# Nanobody mutations against a bacterial NUDIX hydrolase

Target, a bacterial NUDIX hydrolase: MNPPPVAAAPSATLVLLRDAPKGVEVLLVRRNRRLDFHGGAWVFPGGRIDDADRASGVGELDAARRAAVRELQEEAGLTVDPEPLLHVSTWTTPEIAPKRFRTLFFVARGDGAVQVDGGEIHDHRWIAPRVALEQQIAGELELPPPQHVTLLMIEPFASVDDVLDSVRASEPIDFTPRFVRSAGDPVCLYEGDAGYETGVLDAPGARHRLWLSAPQWRYERS

Starting nanobody (the binder), numbered sequentially along the chain: QVQLVESGGGSVQPGGSLRLSCVVSGYPLKEITFGWFRQVPGKGLEWVSGIIAEDDEKYYADSVKGRFTISQDNAKNTVYLQMNSLKPEDTAMYYCAARGVHPRPGSGLFYWGKGTQVTVSS

Predicted starting complex, target first:
């Protein structure tokens, strides 16, 4: 019997999008490049939701938008309005983990000269989703599963407007991973997968899963 | 790239002890949360123990409390699982897993070792 889940701390992440000559680019930032081995993973700007973000009794979604905008300004020196931020997904740390976050992911249009804070954020990139995914396969760039899946969702679109239209037409997607192993490779199961409750990979039915097979991860959603 | 290598598995009689090691390369220990997981063939993964390396905060499943101890050696980039008073039901493939402690990605990075077999039998 597993211990009861610890409460997941709320946080917010902003997928900032811009139009570029060869399609859509996203802003990634990199933390802690002073690490002994490799620098940190490349992630979208974001952070925890603070009490100030909840001021005036706003609901969870509006507090998350405020936090995403505040963290963008703190980490990258960019300012966007919180109202246009579209909720695309929610990523929650697995129930069995000892420290957990519940992170709302937003997309929004933005542009401008990035000024990293120099403390926790040491570098930035505007990058096309396909280029980032190809660099992950090549071992040149590390992407966590939320960044990987989000880039896959954006990659088919030619413009920011098309991305925003697609998100407006969709319900936000929930991701609370449950792990299993198949032939030595781990698999993340997400809500809606036929095997999500049981851990049975061969269960017939709907798929919502990420195969963490090197060198190329494979995401399924049906 | 982050790599995790487990060792220390083997066969013991009930009541015996084993110490598992998980050596981490490609990422600093202090920025990682570790977990030990185990799997009996045909069953799902069971979480056994975890440690938040930065804070040295340790967690255990009820089934192993008082018998297993997780620890770390930052100088060797290694996490240990000391398993005492082993029972036949502890027989499983044991995996070390790691993820980053990063506020944004609630799911974090998640890397797995290849596993080390523990067998407890008379």
């Amino acid at each position: 019997m597993n211990p009861p889940p610890v409460a997941a701390a709320p946080s917010a992440t902003l997928v900032l999008l811009r139009d570029a000559p060869k399609g859509v680019e996203v802003l990634l930032v990199r933390r802690n490049r002073r690490l002994d081995f490799h620098g940190g993973a490349w992630v979208f700007p974001g952070g925890r939701i603070d009490d100030a973000d909840r001021a005036s009794g706003v609901g969870e979604l509006d507090a998350a938008r405020r936090a995403a905008v505040r963290e963008l300004q703190e980490e990258a020196g960019l300012t966007v309005d919180p109202e246009p931020l579209l909720h695309v997904s929610t990523w929650t740390t697995p129930e069995i983990a000892p420290k957990r976050f519940r992170t709302l992911f937003f997309v929004a249009r933005g542009d401008g000269a990035v000024q990293v804070d120099g403390g926790e954020i040491h570098d930035h990139r505007w990058i096309a989703p396909r280029v980032a995914l190809e660099q992950q396969i090549a071992g040149e760039l590390e992407l966590p599963p939320p960044q990987h899946v989000t880039l896959l969702m954006i990659e088919p679109f030619a413009s920011v407007d098309d991305v925003l239209d697609s998100v407006r037409a969709s319900e936000p997607i929930d991701f609370t991973p449950r792990f299993v192993r198949s032939a030595g490779d781990p698999v993340c199961l997400y809500e809606g997968d036929a095997g999500y409750e049981t851990g049975v990979l061969d269960a017939p039915g709907a798929r919502h899963r990420l195969w963490l097979s090197a060198p190329q991860w494979r995401y399924e959603r049906s | 790239q982050v790599q995790l290598v487990e060792s220390g598995g083997g066969s013991v009689q009930p009541g015996g002890s084993l110490r598992l090691s998980c050596v981490v390369s490609g990422y600093p220990l202090k920025e990682i949360t570790f977990g030990w997981f185990r799997q009996v063939p045909g069953k799902g993964l069971e979480w056994v123990s975890g440690i938040i390396a930065e804070d040295d905060e340790k967690y255990y499943a009820d089934s192993v409390k008082g018998r297993f101890t997780i620890s770390q050696d930052n100088a060797k980039n290694t996490v240990y699982l000391q398993m005492n008073s082993l029972k036949p039901e502890d027989t499983a493939m044991y995996y070390c897993a790691a993820r980053g402690v990063h506020p944004r990605p609630g799911s974090g990075l998640f890397y797995w070792g290849k596993g080390t077999q523990v067998t407890v039998s008379s």

All structures and binding outcomes here were computed, and none was measured.

## P28->F

Binder P28, in CDR1, had no lasting contact with the target. With P28->F, predicted binding came out about equal to that of the starting design, which remained the working design. The new ring only grazed target D36, probably too lightly to bury useful surface.

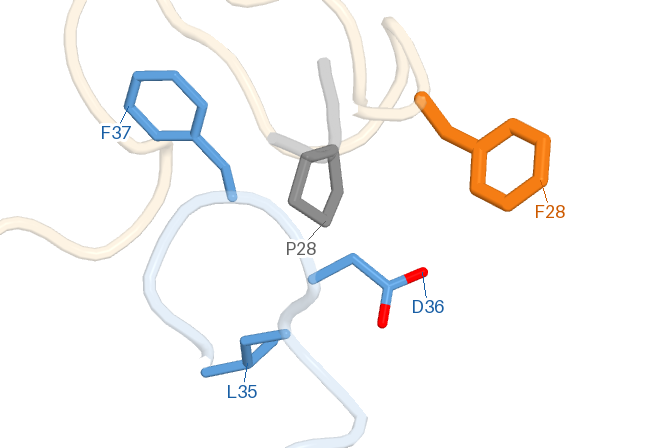
P28->F near target L35, D36 and F37, with the old side chain in gray, the new one in orange and target residues in blue. Dashes in these pictures mark polar contacts in a single prediction; some don't hold up in repeat predictions, and the text doesn't count them.

## G108->F

Binder G108, in CDR3, made no consistent target contact. With G108->F, predicted affinity increased greatly, and the mutant became the working design.

F108 lay against target T92, T93, P94 and P177, and the pose shifted. Binder Q39 gained a hydrogen bond to the backbone of target R181, and the backbone of binder H102 gained one to target R31, while binder Y59 left target P98. Prolines offer good nonpolar surfaces for an aromatic ring, so F108 probably filled space that glycine had left empty.

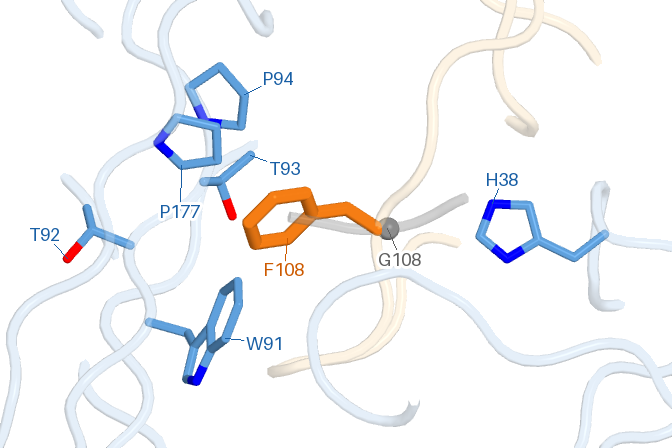
G108->F beside target T92, T93, P94 and P177.

## R104->V

Binder R104, in CDR3, formed salt bridges with target E75 and E120 and hydrogen bonds to the backbone of F44 and G46. It also rested against V43 and the like-charged R31. With R104->V installed, the mutant was predicted to be a far inferior binder and was dropped.

Valine retained only the R31 contact, and binder H102 lost its hold on target R31 and L35. The acidic site apparently needed arginine's reach, charge and hydrogen-bond donors, which outweighed any repulsion from R31.

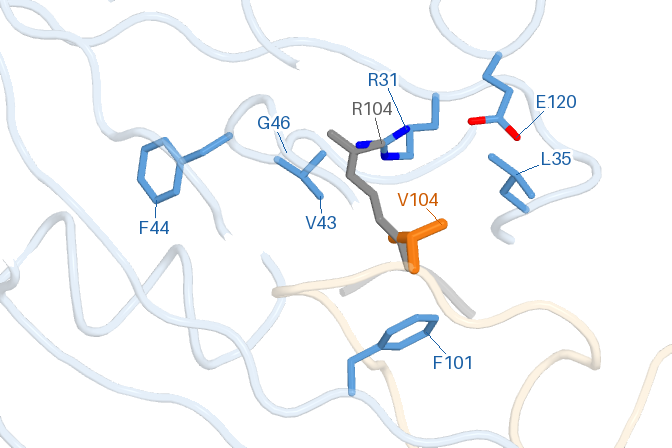
R104->V among target R31, V43, F44, G46 and E120.

## P105->S

Binder P105, in CDR3, nestled against target S11, G47 and F101. The P105->S mutant gave a large predicted affinity loss and was set aside. It could not be placed reliably on the target, so its contacts were unknown. Proline may have supplied both a compact nonpolar surface and a rigid turn next to R104.

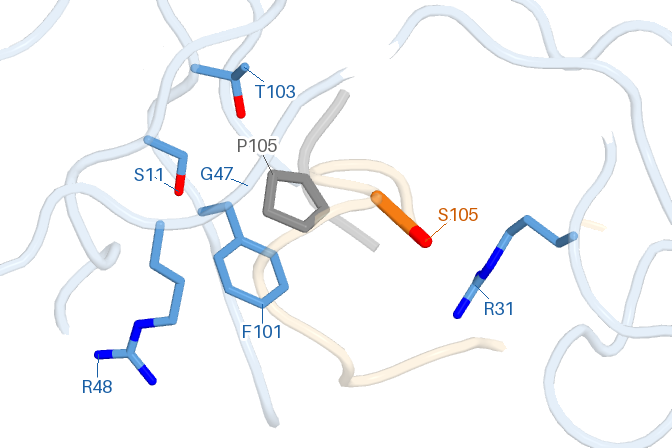
P105->S near target S11, G47 and F101, with the mutant laid onto the earlier design's pose.

## S107->Y

Binder S107, in CDR3, sat against target V43 and P144, and its backbone hydrogen-bonded to H38. With S107->Y, the nanobody was expected to bind far less avidly, and the mutation was discarded. No dependable pose emerged. Tyrosine may simply have been too large for the space serine occupied.

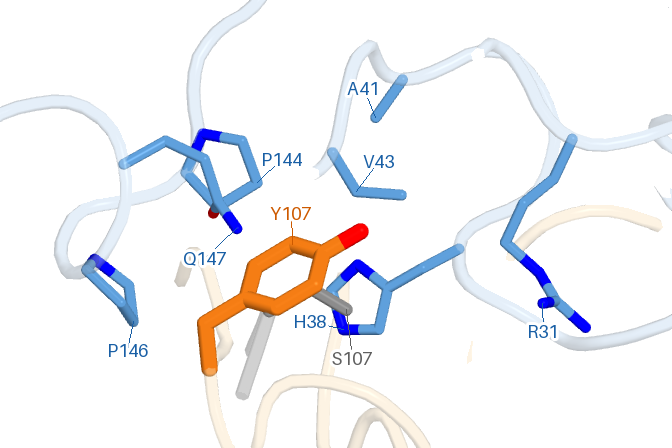
S107->Y near target H38, V43 and P144.

## P103->F

Binder P103, in CDR3, leaned on target K99 and F101. With P103->F, computed binding came out about level with the working design, which stayed unchanged. Phenylalanine touched the same residues, while binder H102 lost contact with target L35. The position seemed to accept a larger nonpolar group without profiting from it.

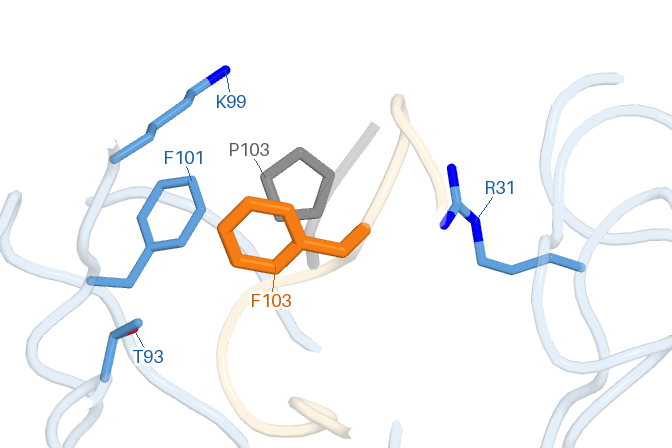
P103->F beside target K99 and F101.

## I32->R

Binder I32, in CDR1, touched the ring of target F37. With I32->R, predicted affinity decreased, so isoleucine stayed.

Arginine still reached target F37, and binder F108 and L109 picked up target W91 and E142, respectively. However, binder S107 lost target H38 and P144, and binder H102 lost L35. A long, charged side chain beside this aromatic surface may have unsettled CDR3.

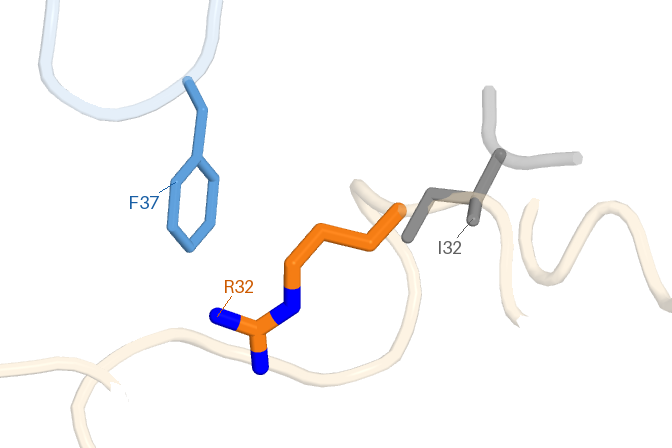
I32->R beside target F37.

## Y27->F and P105->L

Binder Y27, in CDR1, contacted target F37, while binder P105 met target S11, G47 and F101. With Y27->F and P105->L installed, the mutant was modelled as a much poorer binder and was not kept.

Its position on the target was uncertain, and the mutations could not be separated. Given the serine result, losing proline was the likelier cause, which would mean that nonpolar character alone was insufficient at 105.

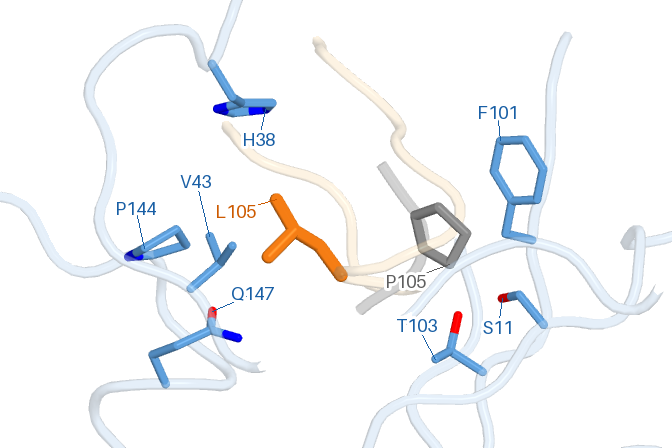
P105->L near target S11, F101, T103 and Q147.

## A98->M and R104->Y

Binder A98, at the base of CDR3, touched target F37, and binder R104 bridged to target E75 and E120. The mutant with A98->M and R104->Y showed a large predicted affinity loss and was rejected.

M98 still met target F37, although binder V2 no longer did. Y104 contacted only target R31, losing the salt bridges and backbone hydrogen bonds. As with valine, that loss could explain the result, leaving methionine's own effect unknown.

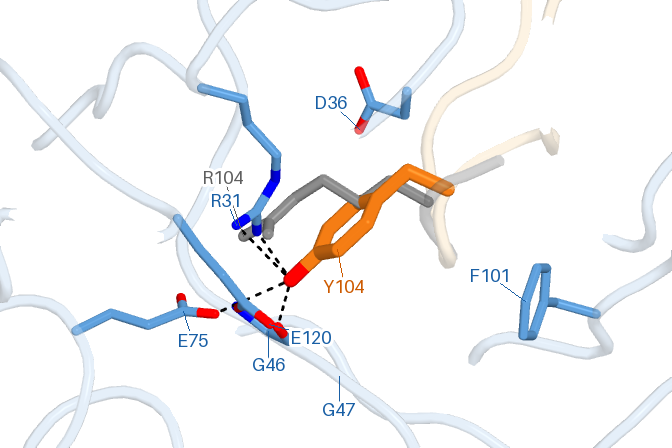
R104->Y among target R31, G46, E75 and E120.

## R99->F and P105->S

Binder R99, in CDR3, hydrogen-bonded to the backbone of target K99, and binder P105 lay against target S11, G47 and F101. With R99->F and P105->S, the nanobody was expected to bind less avidly, and neither mutation was kept.

The pose shifted. F99 traded the hydrogen bond for contact with target A97 and P98, while S105 merely brushed target T13, W91, F105, P146 and Q147. Binder Q39 lost target R181. The setback was milder than with P105->S alone, so the ring at 99 may have compensated in part.

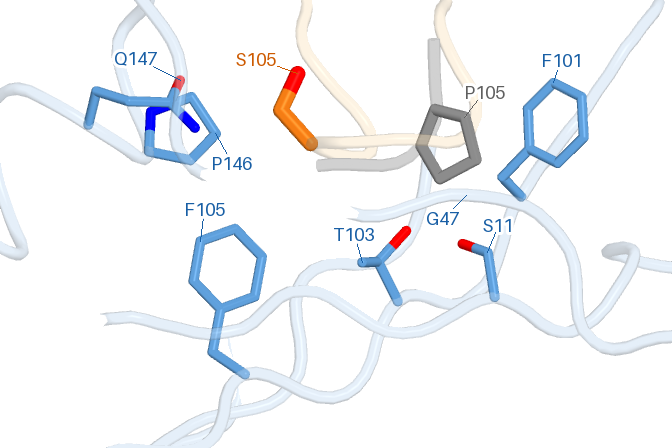
P105->S near target S11, F101, F105, P146 and Q147.

## Y111->R

Binder Y111, at the end of CDR3, rested on target F37 and H38 and hydrogen-bonded to E142. With Y111->R, predicted binding came out stronger, and this mutant became the working design.

R111 preserved the contacts with both target rings and formed a salt bridge with E142. Binder D62 also reached target M1, while binder S107 lost its hydrogen bond to H38. Arginine probably suited the site because it could lie along aromatic surfaces while pairing with the acid.

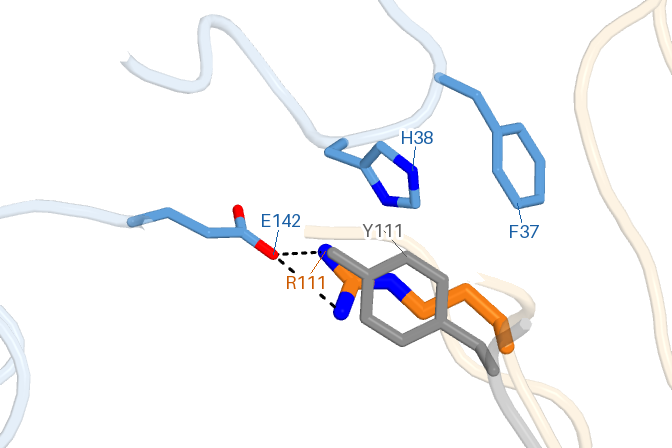
Y111->R beside target F37, H38 and E142.

## R99->Y and L109->N

Binder R99 hydrogen-bonded to the backbone of target K99. Binder L109, also in CDR3, touched target H38 and P145, with a backbone hydrogen bond to H38. With R99->Y and L109->N, predicted affinity increased, and both entered the working design.

Y99 kept the hydrogen bond and also lay along target A97, P98 and K99. N109 contacted target F37. Binder F108 left target T93, took over the H38 hydrogen bond and settled against P144 and P145. Tyrosine's combination of ring and donor was a plausible benefit, but so was the rearrangement around N109, and neither mutation was tested alone.

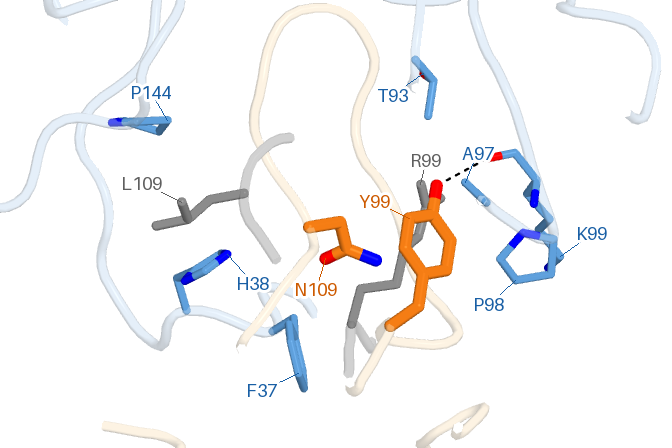
R99->Y and L109->N near target F37, H38, A97, P98 and K99.

## G106->V

Binder G106, in CDR3, hydrogen-bonded through its backbone to target T103 and Q147. With G106->V installed, the mutant was predicted to be a far weaker binder, so glycine stayed.

Valine touched target T13 and V43 and kept the Q147 bond, but lost the one to T103. Binder H102, P103 and R104 also gave up contacts. A side chain here probably displaced the loop from its close fit.

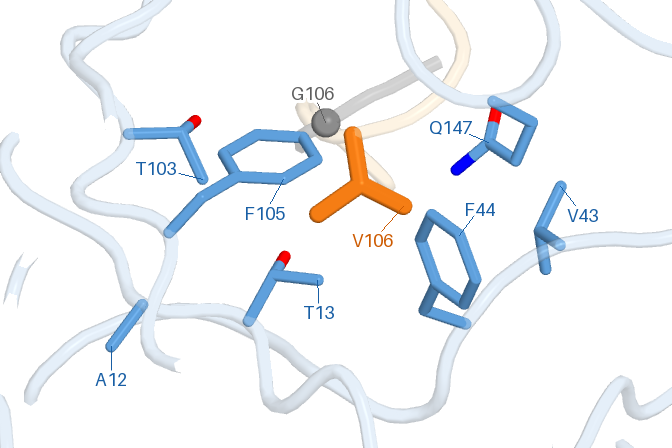
G106->V among target T13, V43, T103 and Q147.

## E31->D and R104->V

Binder E31, in CDR1, only skimmed target R34, whereas binder R104 engaged target E75, E120, F44 and G46. The mutant with E31->D and R104->V gave a steep predicted affinity loss and was dropped.

D31 found no lasting partner, V104 touched only target R31, and binder Y99 lost target K99. R104->V had been very costly alone in an earlier design, so it probably dominated here too.

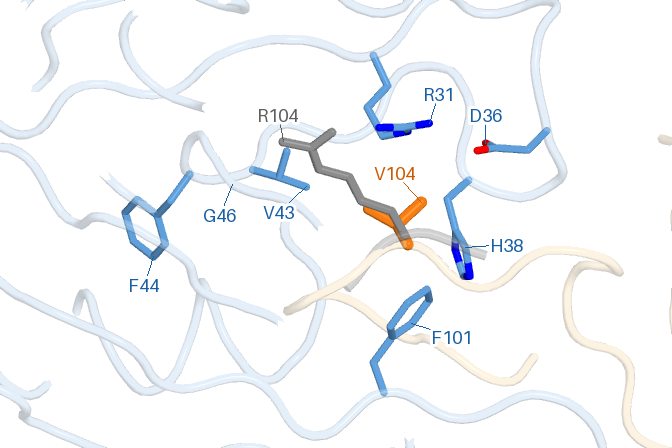
R104->V near target R31, V43, F44 and G46.

## Y99->L and R104->P

Binder Y99 covered target A97, P98 and K99 and bonded to the K99 backbone, while binder R104 held target E75 and E120. With Y99->L and R104->P, the nanobody was expected to bind much less avidly, and both were discarded.

L99 made only glancing contact with target F37, H38 and A97. P104 touched target R31 and H38 but offered neither charge nor a hydrogen-bond donor. Losing arginine was probably enough, although leucine may have added to the damage.

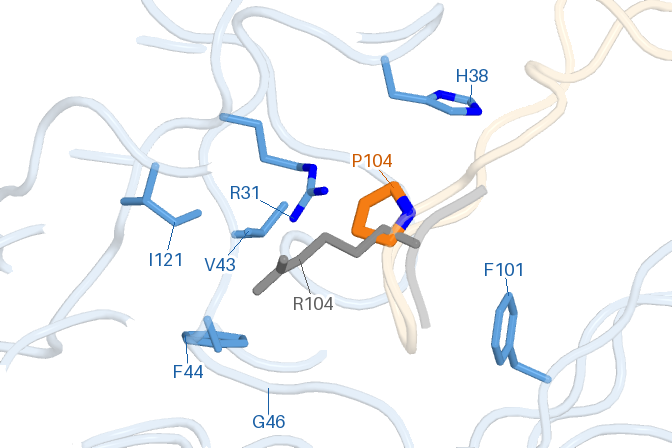
R104->P near target R31, H38, F44 and G46.

## G106->D

The backbone of binder G106 was hydrogen-bonded to target T103 and Q147. With G106->D, computed binding came out far weaker than for the working design, which was retained.

Aspartate lost both bonds and only grazed target V43, P144 and Q147, while binder H102 lost its bond to target R31. Since nonpolar and acidic replacements both fared badly, the position probably required glycine's small size or backbone freedom.

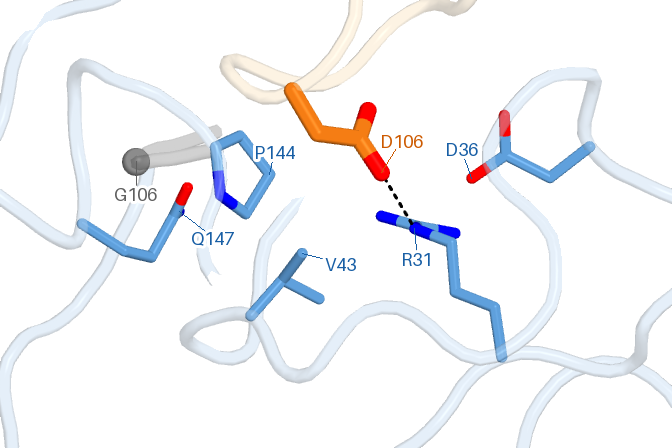
G106->D near target V43, P144 and Q147, with the old binder laid onto the new pose.

## The resulting design

The best design carried R99->Y, G108->F, L109->N and Y111->R. It was predicted to bind far better than the starting nanobody, with a confidently modelled interface.

Final sequence: QVQLVESGGGSVQPGGSLRLSCVVSGYPLKEITFGWFRQVPGKGLEWVSGIIAEDDEKYYADSVKGRFTISQDNAKNTVYLQMNSLKPEDTAMYYCAAYGVHPRPGSFNFRWGKGTQVTVSS

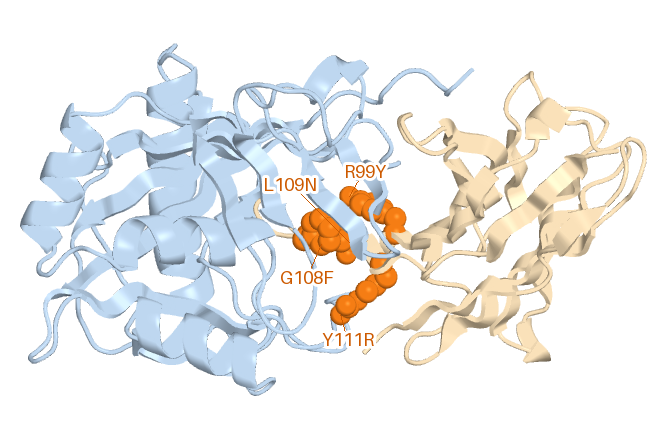
The whole final complex, with the target in pale blue, the binder in pale orange and side chains that differ from the start as orange spheres.

## What the predictions favored for this target

The predictions favored a CDR3 anchored by arginine at 104, reaching target E75, E120 and the backbone of F44 and G46. It was best followed by proline at 105, glycine at 106 and a small residue such as serine at 107.

They also favored an aromatic ring at binder 108, which ended up against target P144, P145 and F179, and a positive side chain at 111 to pair with target E142. Tyrosine at 99, along target A97 to K99, was favored together with asparagine at 109. Binder F110 and W112 covered target I96 and F179, and binder Q39, Y95 and G113 held target R181, but these were never varied.

The changes to avoid were replacing binder R104 or P105, adding a side chain at 106, putting a bulky ring at 107, and placing arginine at 32 beside target F37. Phenylalanine at 28 or 103 brought no predicted benefit.